The binder covered a surface of a Spiroplasma DNA repair protein where hydrophobic side chains, many of them phenylalanines, lie between acidic helix residues and a polar, arginine-bearing loop.

Target sequence: MKVIFHIDMNSFFASCHQVANPHLQGKPLVVANSSRRAVVTTANYEARQLGINSSMPLYKAKEICHHLEIVKQDFDLYVDFAQKLFDFNW

Starting minibinder, 69 residues: HSEPIRELRELLRKVENKEISANDAFRSLRRILRRLKRVVAQQEDPEEDLQAGAQYLPEIISVLFRNHQ

Backbone model:
Amino acid sequence: MKVIFHIDMNSFFASCHQVANPHLQGKPLVVANSSRRAVVTTANYEARQLGINSSMPLYKAKEICHHLEIVKQDFDLYVDFAQKLFDFNW
Amino acid sequence: HSEPIRELRELLRKVENKEISANDAFRSLRRILRRLKRVVAQQEDPEEDLQAGAQYLPEIISVLFRNHQ
């Protein structure tokens, strides 16, 4: 089975953070911008099960789940991860 | 949207049409995202540009991977 057939873009960003910080695995997690009016960029499976979705205002996500793990959007991390996966497979 | 966002849209088009190699696409991604970081740092409300970047980046990556199946 090739990893490239199973990249789930709905949770890609969250997966990058969970690989980089295993402490985050198995927990409701969102990726959000650093702006003052931050919205959820990505919600992992656990967060989505609670009704948290991308584009939701971050304050609303926090109201739904007080113990929500929140990581800052990090484009460099995502590009580095994607390139490593690409190079592994081709 | 800011200029880096328009560049991401154009990069997506090139990748979709197979007009750019994967190596050049990743180099372009890094260059464009570095400029986006600088632009958003100077914006009072960077949310639209940050969200657009978060939408284009996974699409570009997905197409790159699909093209090499």

All structures and outcomes were computed, and none was confirmed by experiment. Each round mutated the parent sequence, meaning the best design up to that point, and mutations were carried forward only where stated.

## Round 1

In L36F + P46R + Q69L, binder Leu36 had rested on target Phe75, Pro46 had grazed target Ser35, and Gln69 had contacted target Phe5. The variant's predicted binding was far weaker than the parent's. Phe36 kept its contact, Arg46 had no stable partner, and Leu69 moved to target Ile4 and Trp90. Binder Ala54 lost target Phe13, perhaps because replacing the loop proline shifted helix 3.

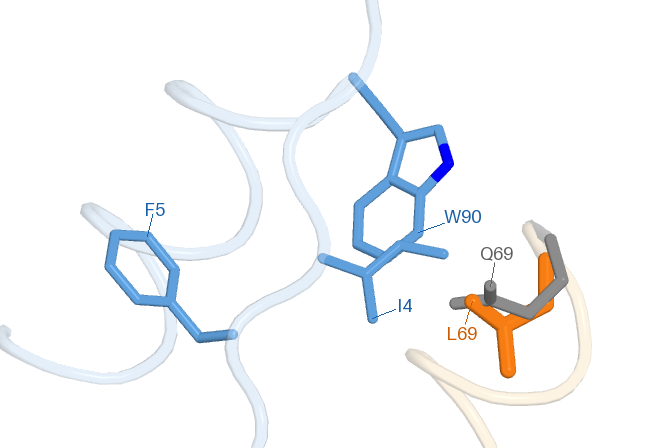
Q69L is shown with target Ile4, Phe5 and Trp90 (old side chain gray, new orange, target blue). Throughout, dashed lines are the polar contacts of just the one model drawn; the text counts only contacts that most of the models share.

## Round 2

A22G + P58Q replaced an alanine lying against target Phe86 and a helix 3 proline against target Met9 and Phe13. Modelled engagement of the target intensified, and both mutations were kept. Gly22 only brushed target Phe86, while Gln58 contacted target Met9 and hydrogen-bonded to its backbone. A longer, more helix-compatible residue than proline may have helped, although neither mutation was tested alone.

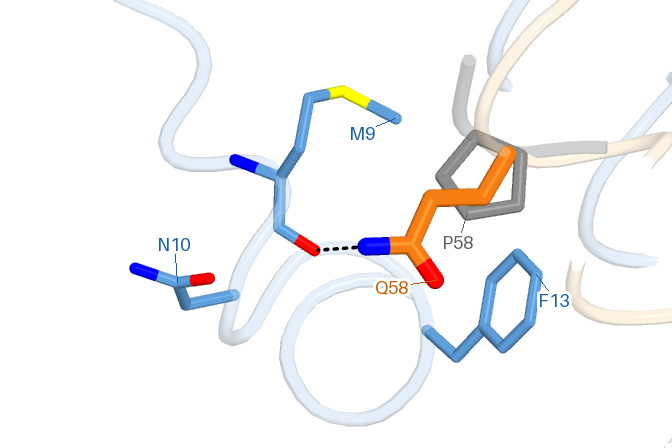
P58Q is shown with target Met9, Asn10 and Phe13.

## Round 3

Before E48D + G53A, binder Glu48 had no lasting contact and Gly53 skimmed target Phe75. The variant was expected to bind about as tightly as the parent sequence. Asp48 stayed unengaged, and binder Ala53 and Ala54 settled against target Phe75. Losses elsewhere, including binder Leu36 leaving that ring, may have offset this packing.

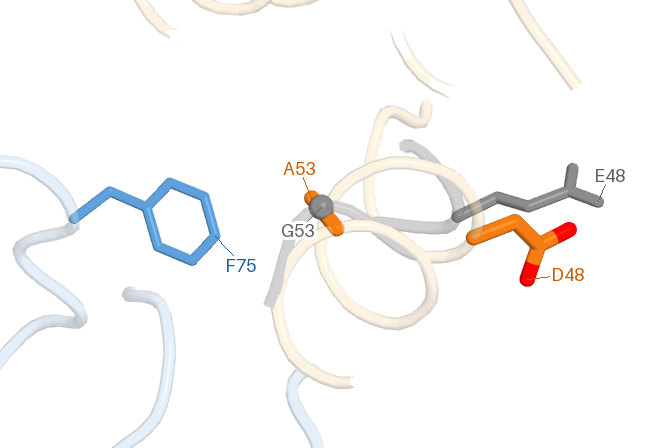
G53A + E48D is shown with target Phe75.

## Round 4

L29A + E44D + G53A changed the same glycine along with binder Leu29 and Glu44, both without persistent target contacts. The variant was predicted to come out ahead and became the parent sequence. Ala29 and Asp44 remained unengaged, while Ala53 and Ala54 again met target Phe75. The contacts resembled those of round 3 and did not explain the different outcome.

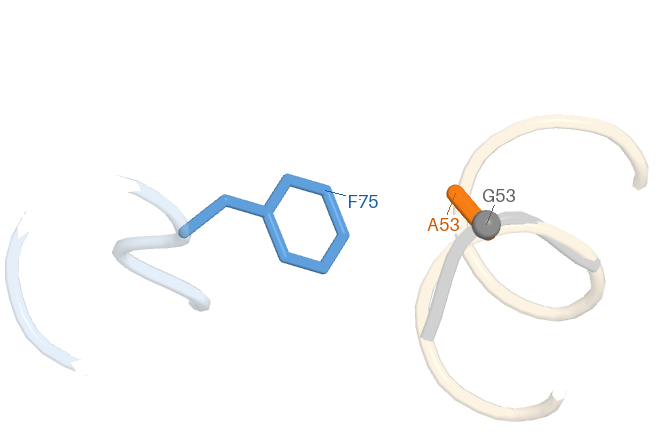
G53A is shown with target Phe75.

## Round 5

In L33M + Q51M + A53N, binder Leu33 and Ala53 had lain against target Phe75, while Gln51 had touched target Val39 and hydrogen-bonded to target Thr41. Predicted binding deteriorated sharply. Met33 kept its contact, Met51 touched target Thr41 without hydrogen bonding, and Asn53 left the ring. The salt bridge from binder Lys37 to target Asp76 also disappeared. Mismatched polarity at positions 51 and 53 plausibly contributed.

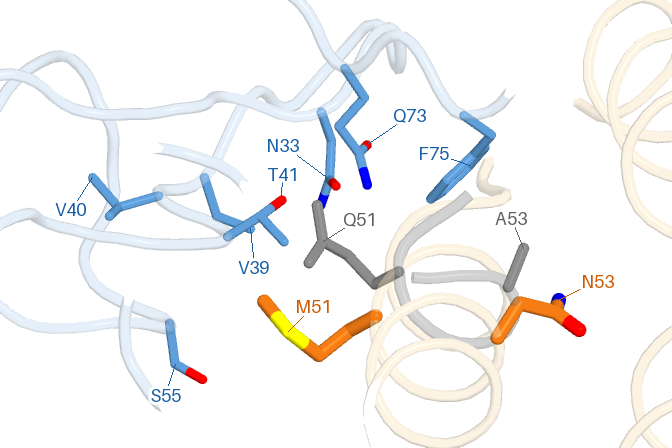
Q51M + A53N is shown with target residues including Val39, Thr41 and Phe75.

## Round 6

R30K + D45Q altered the salt bridges from binder Arg30 to target Asp80 and from binder Asp45 to target Arg37. Computed binding was weaker than in the parent sequence. Lys30 preserved the arginine's contacts with target Val79, Asp80 and Gln83, whereas Gln45 scarcely reached target Arg37. That lost charge pair seemed the likelier cause.

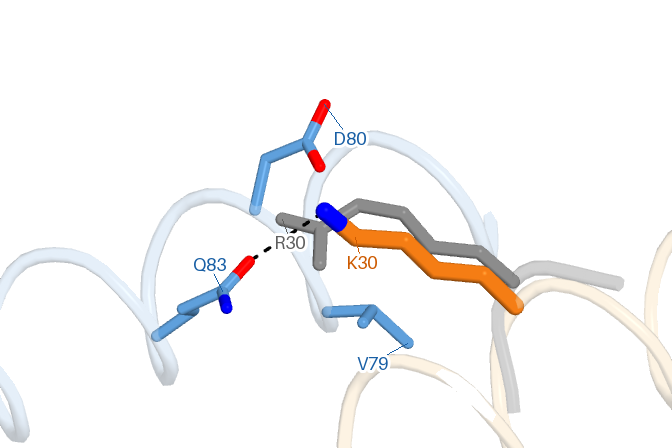
R30K is shown with target Val79, Asp80 and Gln83.

## Round 7

Before E47K + F65L, binder Glu47 hydrogen-bonded to target Ser35 and the Val39 backbone while resting on target Arg37 and Ala38. Binder Phe65 sat among target Ile7, Ala82, Leu85 and Phe86. Modelled engagement waned. Lys47 retained only packing with target Val39, and Leu65 met target Ile4, Leu85 and Phe86. Lysine probably suited this basic loop poorly, being positive and unable to accept hydrogen bonds.

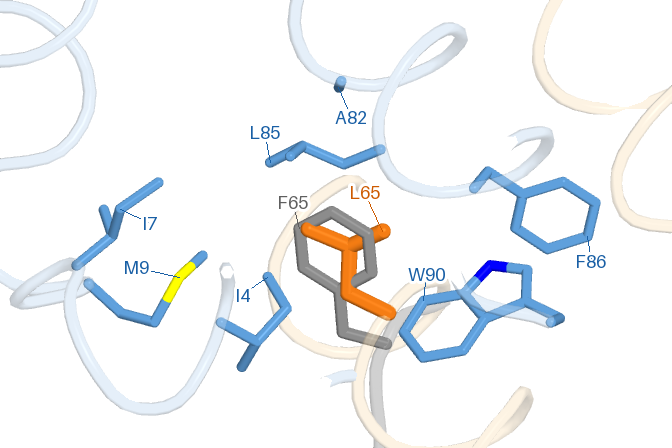
F65L is shown with target residues including Ile4, Ile7, Ala82, Leu85 and Phe86.

## Round 8

E48K + Q51R replaced a glutamate grazing target Arg37 and the glutamine engaging target Val39 and Thr41. The variant was expected to bind more weakly than the parent sequence. Lys48 found no partner, and Arg51 kept target Val39 but lost the hydrogen bond. Binder Glu47 slipped off target Arg37 and Ala38, suggesting that added positive charge disturbed the fit.

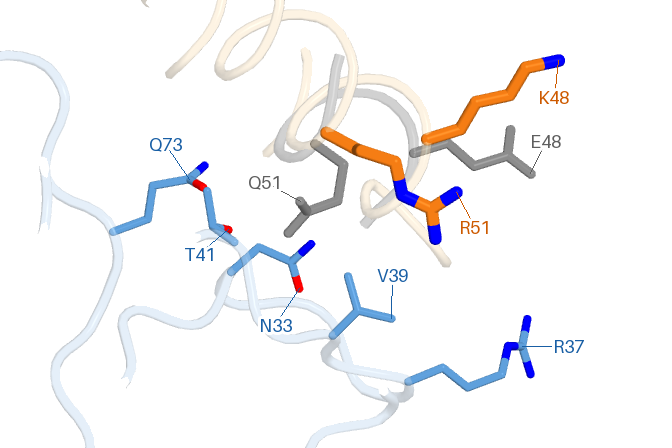
Q51R + E48K is shown with target residues including Arg37, Val39 and Thr41.

## Round 9

D44E + D49E + F65L changed unengaged aspartates and the phenylalanine beside target Leu85 and Phe86. Predictions placed the variant roughly level with the parent sequence. Neither glutamate engaged the target, and Leu65 lay against target Leu85, Phe86 and Trp90. A smaller hydrophobic side chain apparently sufficed, pointing to E47K as the liability in round 7.

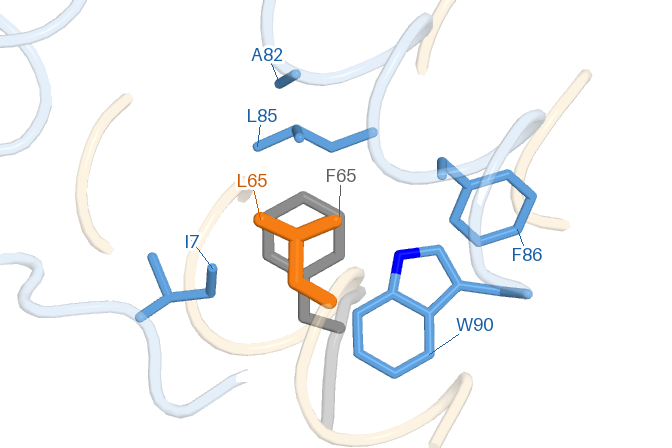
F65L is shown with target Ile7, Ala82, Leu85, Phe86 and Trp90.

## Round 10

In R34E + D44N + E47D, only binder Glu47 had made sustained contact, along the target loop from Ser35 to Val39. Predicted binding deteriorated. Glu34 and Asn44 stayed unengaged, Asp47 kept only the hydrogen bond to target Ser35, and binder Gln51 lost target Val39 and Thr41. Aspartate preserved the charge but was probably too short.

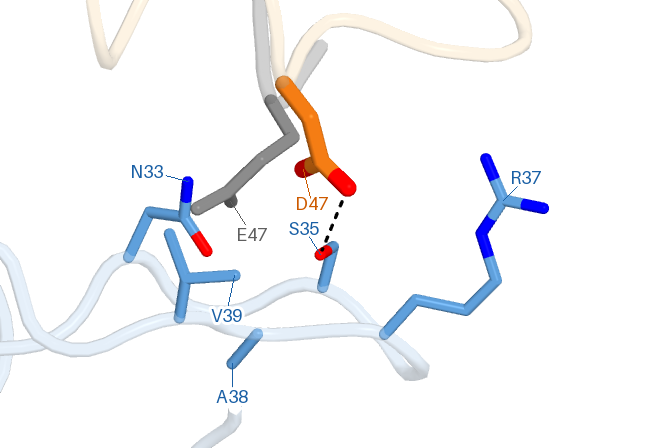
E47D is shown with target Asn33, Ser35, Arg37, Ala38 and Val39.

## Round 11

Before S62M + F65I + Q69W, binder Ser62 contacted target Met9, Phe65 occupied its hydrophobic patch, and Gln69 brushed target Lys2. Computed binding was about as strong as the parent's. Met62 hardly reached target Met9, Ile65 retained target Leu85 and Phe86, and Trp69 met target Trp90. The new aromatic contact may have balanced the packing lost.

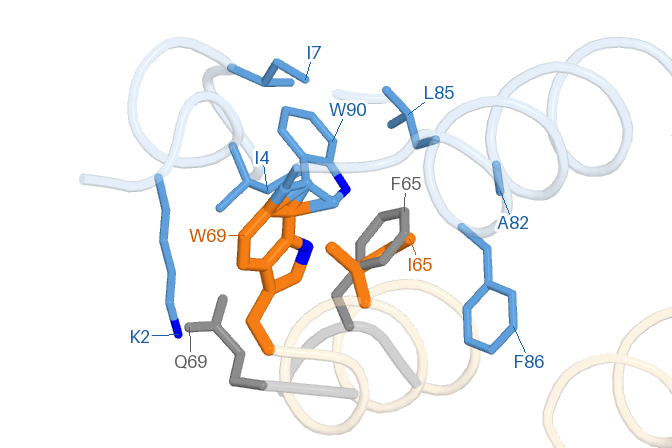
F65I + Q69W is shown with target residues including Lys2, Leu85, Phe86 and Trp90.

## Round 12

D44E + Q58L + N67Q changed unengaged binder Asp44 and Asn67, together with Gln58, which contacted target Met9 and Phe13. Modelled engagement persisted essentially unchanged. Glu44 and Gln67 found no partners, while Leu58 gave up the backbone hydrogen bond and nestled against target Met9, Phe12 and Phe13. Hydrophobic packing seemed able to replace that bond.

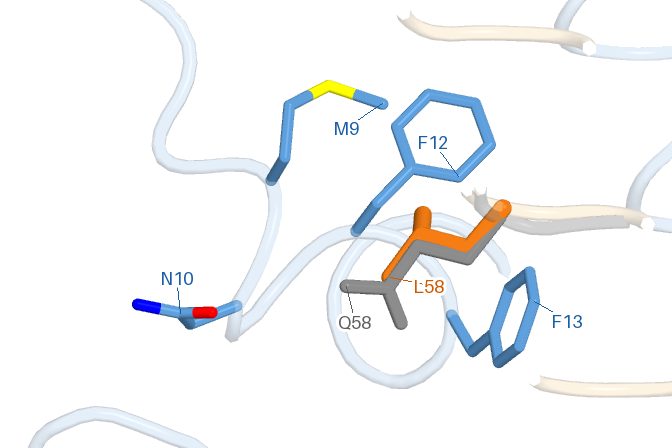
Q58L is shown with target Met9, Asn10, Phe12 and Phe13.

## Round 13

D45P + E47Y replaced the aspartate paired with target Arg37 and the glutamate bonded to target Ser35 and Val39. The variant was expected to bind less tightly than the parent sequence. Pro45 made no stable contact, and Tyr47 merely leaned on target Val39. New hydrogen bonds from binder Gln51 apparently could not compensate for losing the acidic side chains.

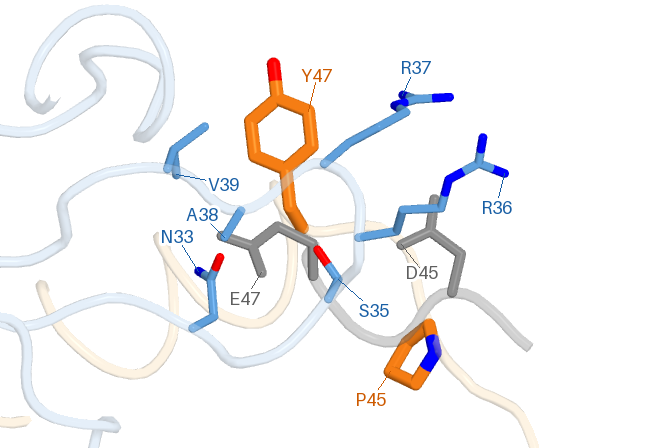
E47Y + D45P is shown with target residues including Ser35, Arg37 and Val39.

## Round 14

Before Q55T + F65L, binder Gln55 lacked a regular partner and Phe65 touched target Ile7, Ala82, Leu85 and Phe86. The variant was predicted to finish about level with the parent sequence. Thr55 remained unengaged and Leu65 held target Leu85 and Phe86, again suggesting that position 65 needed no aromatic ring.

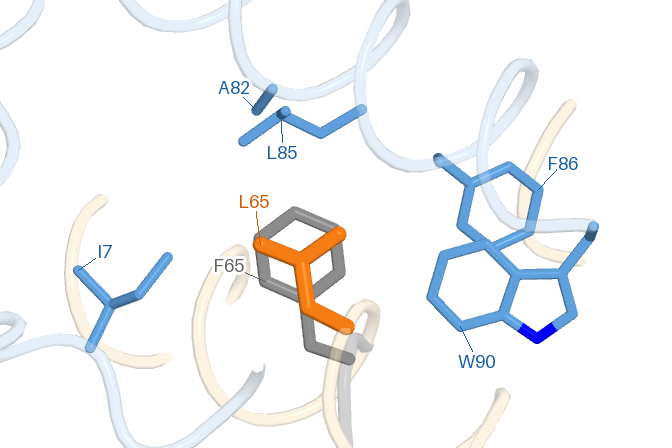
F65L is shown with target Ile7, Ala82, Leu85, Phe86 and Trp90.

## Round 15

E47R + E48R + S62D replaced the glutamates near target Arg37 and the serine on target Met9. Predicted binding worsened. Binder Arg47 hydrogen-bonded to the backbone of target Arg37 but brought like charges together. Arg48 was unengaged, Asp62 kept its contact, and binder Gln51 lost target Val39 and Thr41. Repulsion at the loop was a likely contributor.

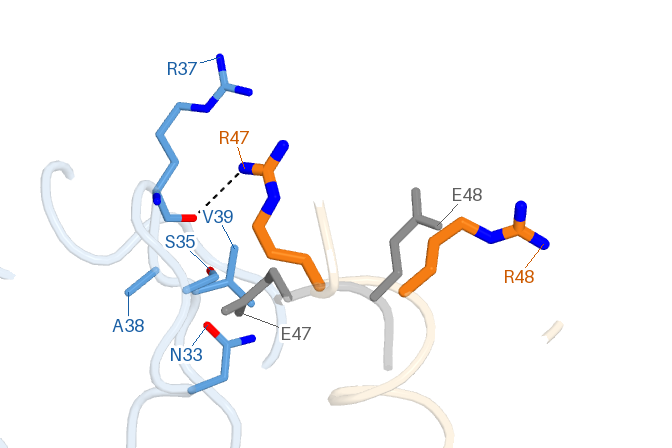
E47R + E48R is shown with target Asn33, Ser35, Arg37, Ala38 and Val39.

## Round 16

In E48R + A54R + Q69F, binder Ala54 had rested on target Phe75, while Glu48 and Gln69 had skimmed target Arg37 and Lys2, respectively. Computed binding was weaker than the parent's. Arg48 had no partner, Arg54 reached target Phe13, Thr41, Gln73 and Phe75, and Phe69 met target Phe5 and Trp90. However, binder Glu47 lost target Ser35, Arg37 and Ala38, perhaps displaced by the added bulk or charge.

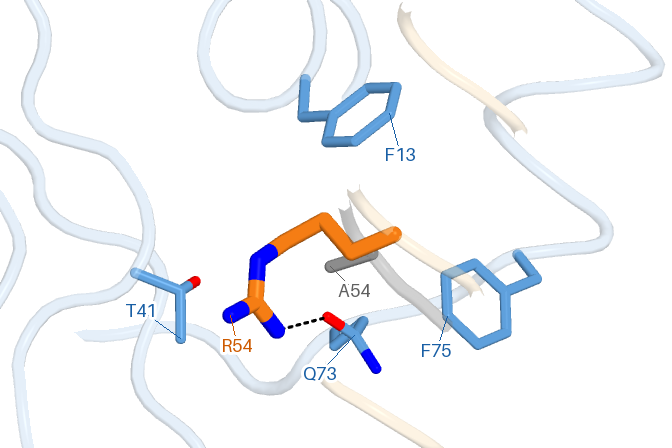
A54R is shown with target Phe13, Thr41, Gln73 and Phe75.

## Final design and target preferences

The best design came from round 4, carried A22G + L29A + E44D + G53A + P58Q, and was predicted to bind far better than the starting minibinder.

Final sequence: HSEPIRELRELLRKVENKEISGNDAFRSARRILRRLKRVVAQQDDPEEDLQAAAQYLQEIISVLFRNHQ

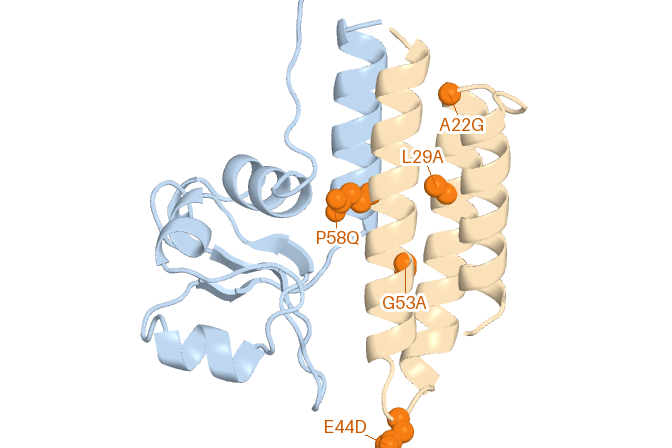
The final complex is shown with the target pale blue, the binder pale orange and the mutated side chains as orange spheres.

On the target's hydrophobic face, the predictions favored a design with Leu33, Ala53, Ala54 and Leu57 around target Phe75, and Phe26, Ile61, Phe65 and His68 along the stretch from target Ala82 to Trp90. Binder position 58 accepted glutamine or leucine in place of proline, and position 65 tolerated leucine or isoleucine. Binder Arg30 and Lys37 supplied positive charges opposite target Asp80 and Asp76. Several of these positions were never varied, and all mutations came in groups, so individual preferences remain inferences.

Around the target's Arg37 loop, the predictions favored an acid at binder position 45, the charge and reach of glutamate at 47, and a glutamine at 51 hydrogen-bonding to target Thr41. They disfavored variants that removed or shortened those acids, replaced that glutamine, or introduced lysine or arginine near the loop.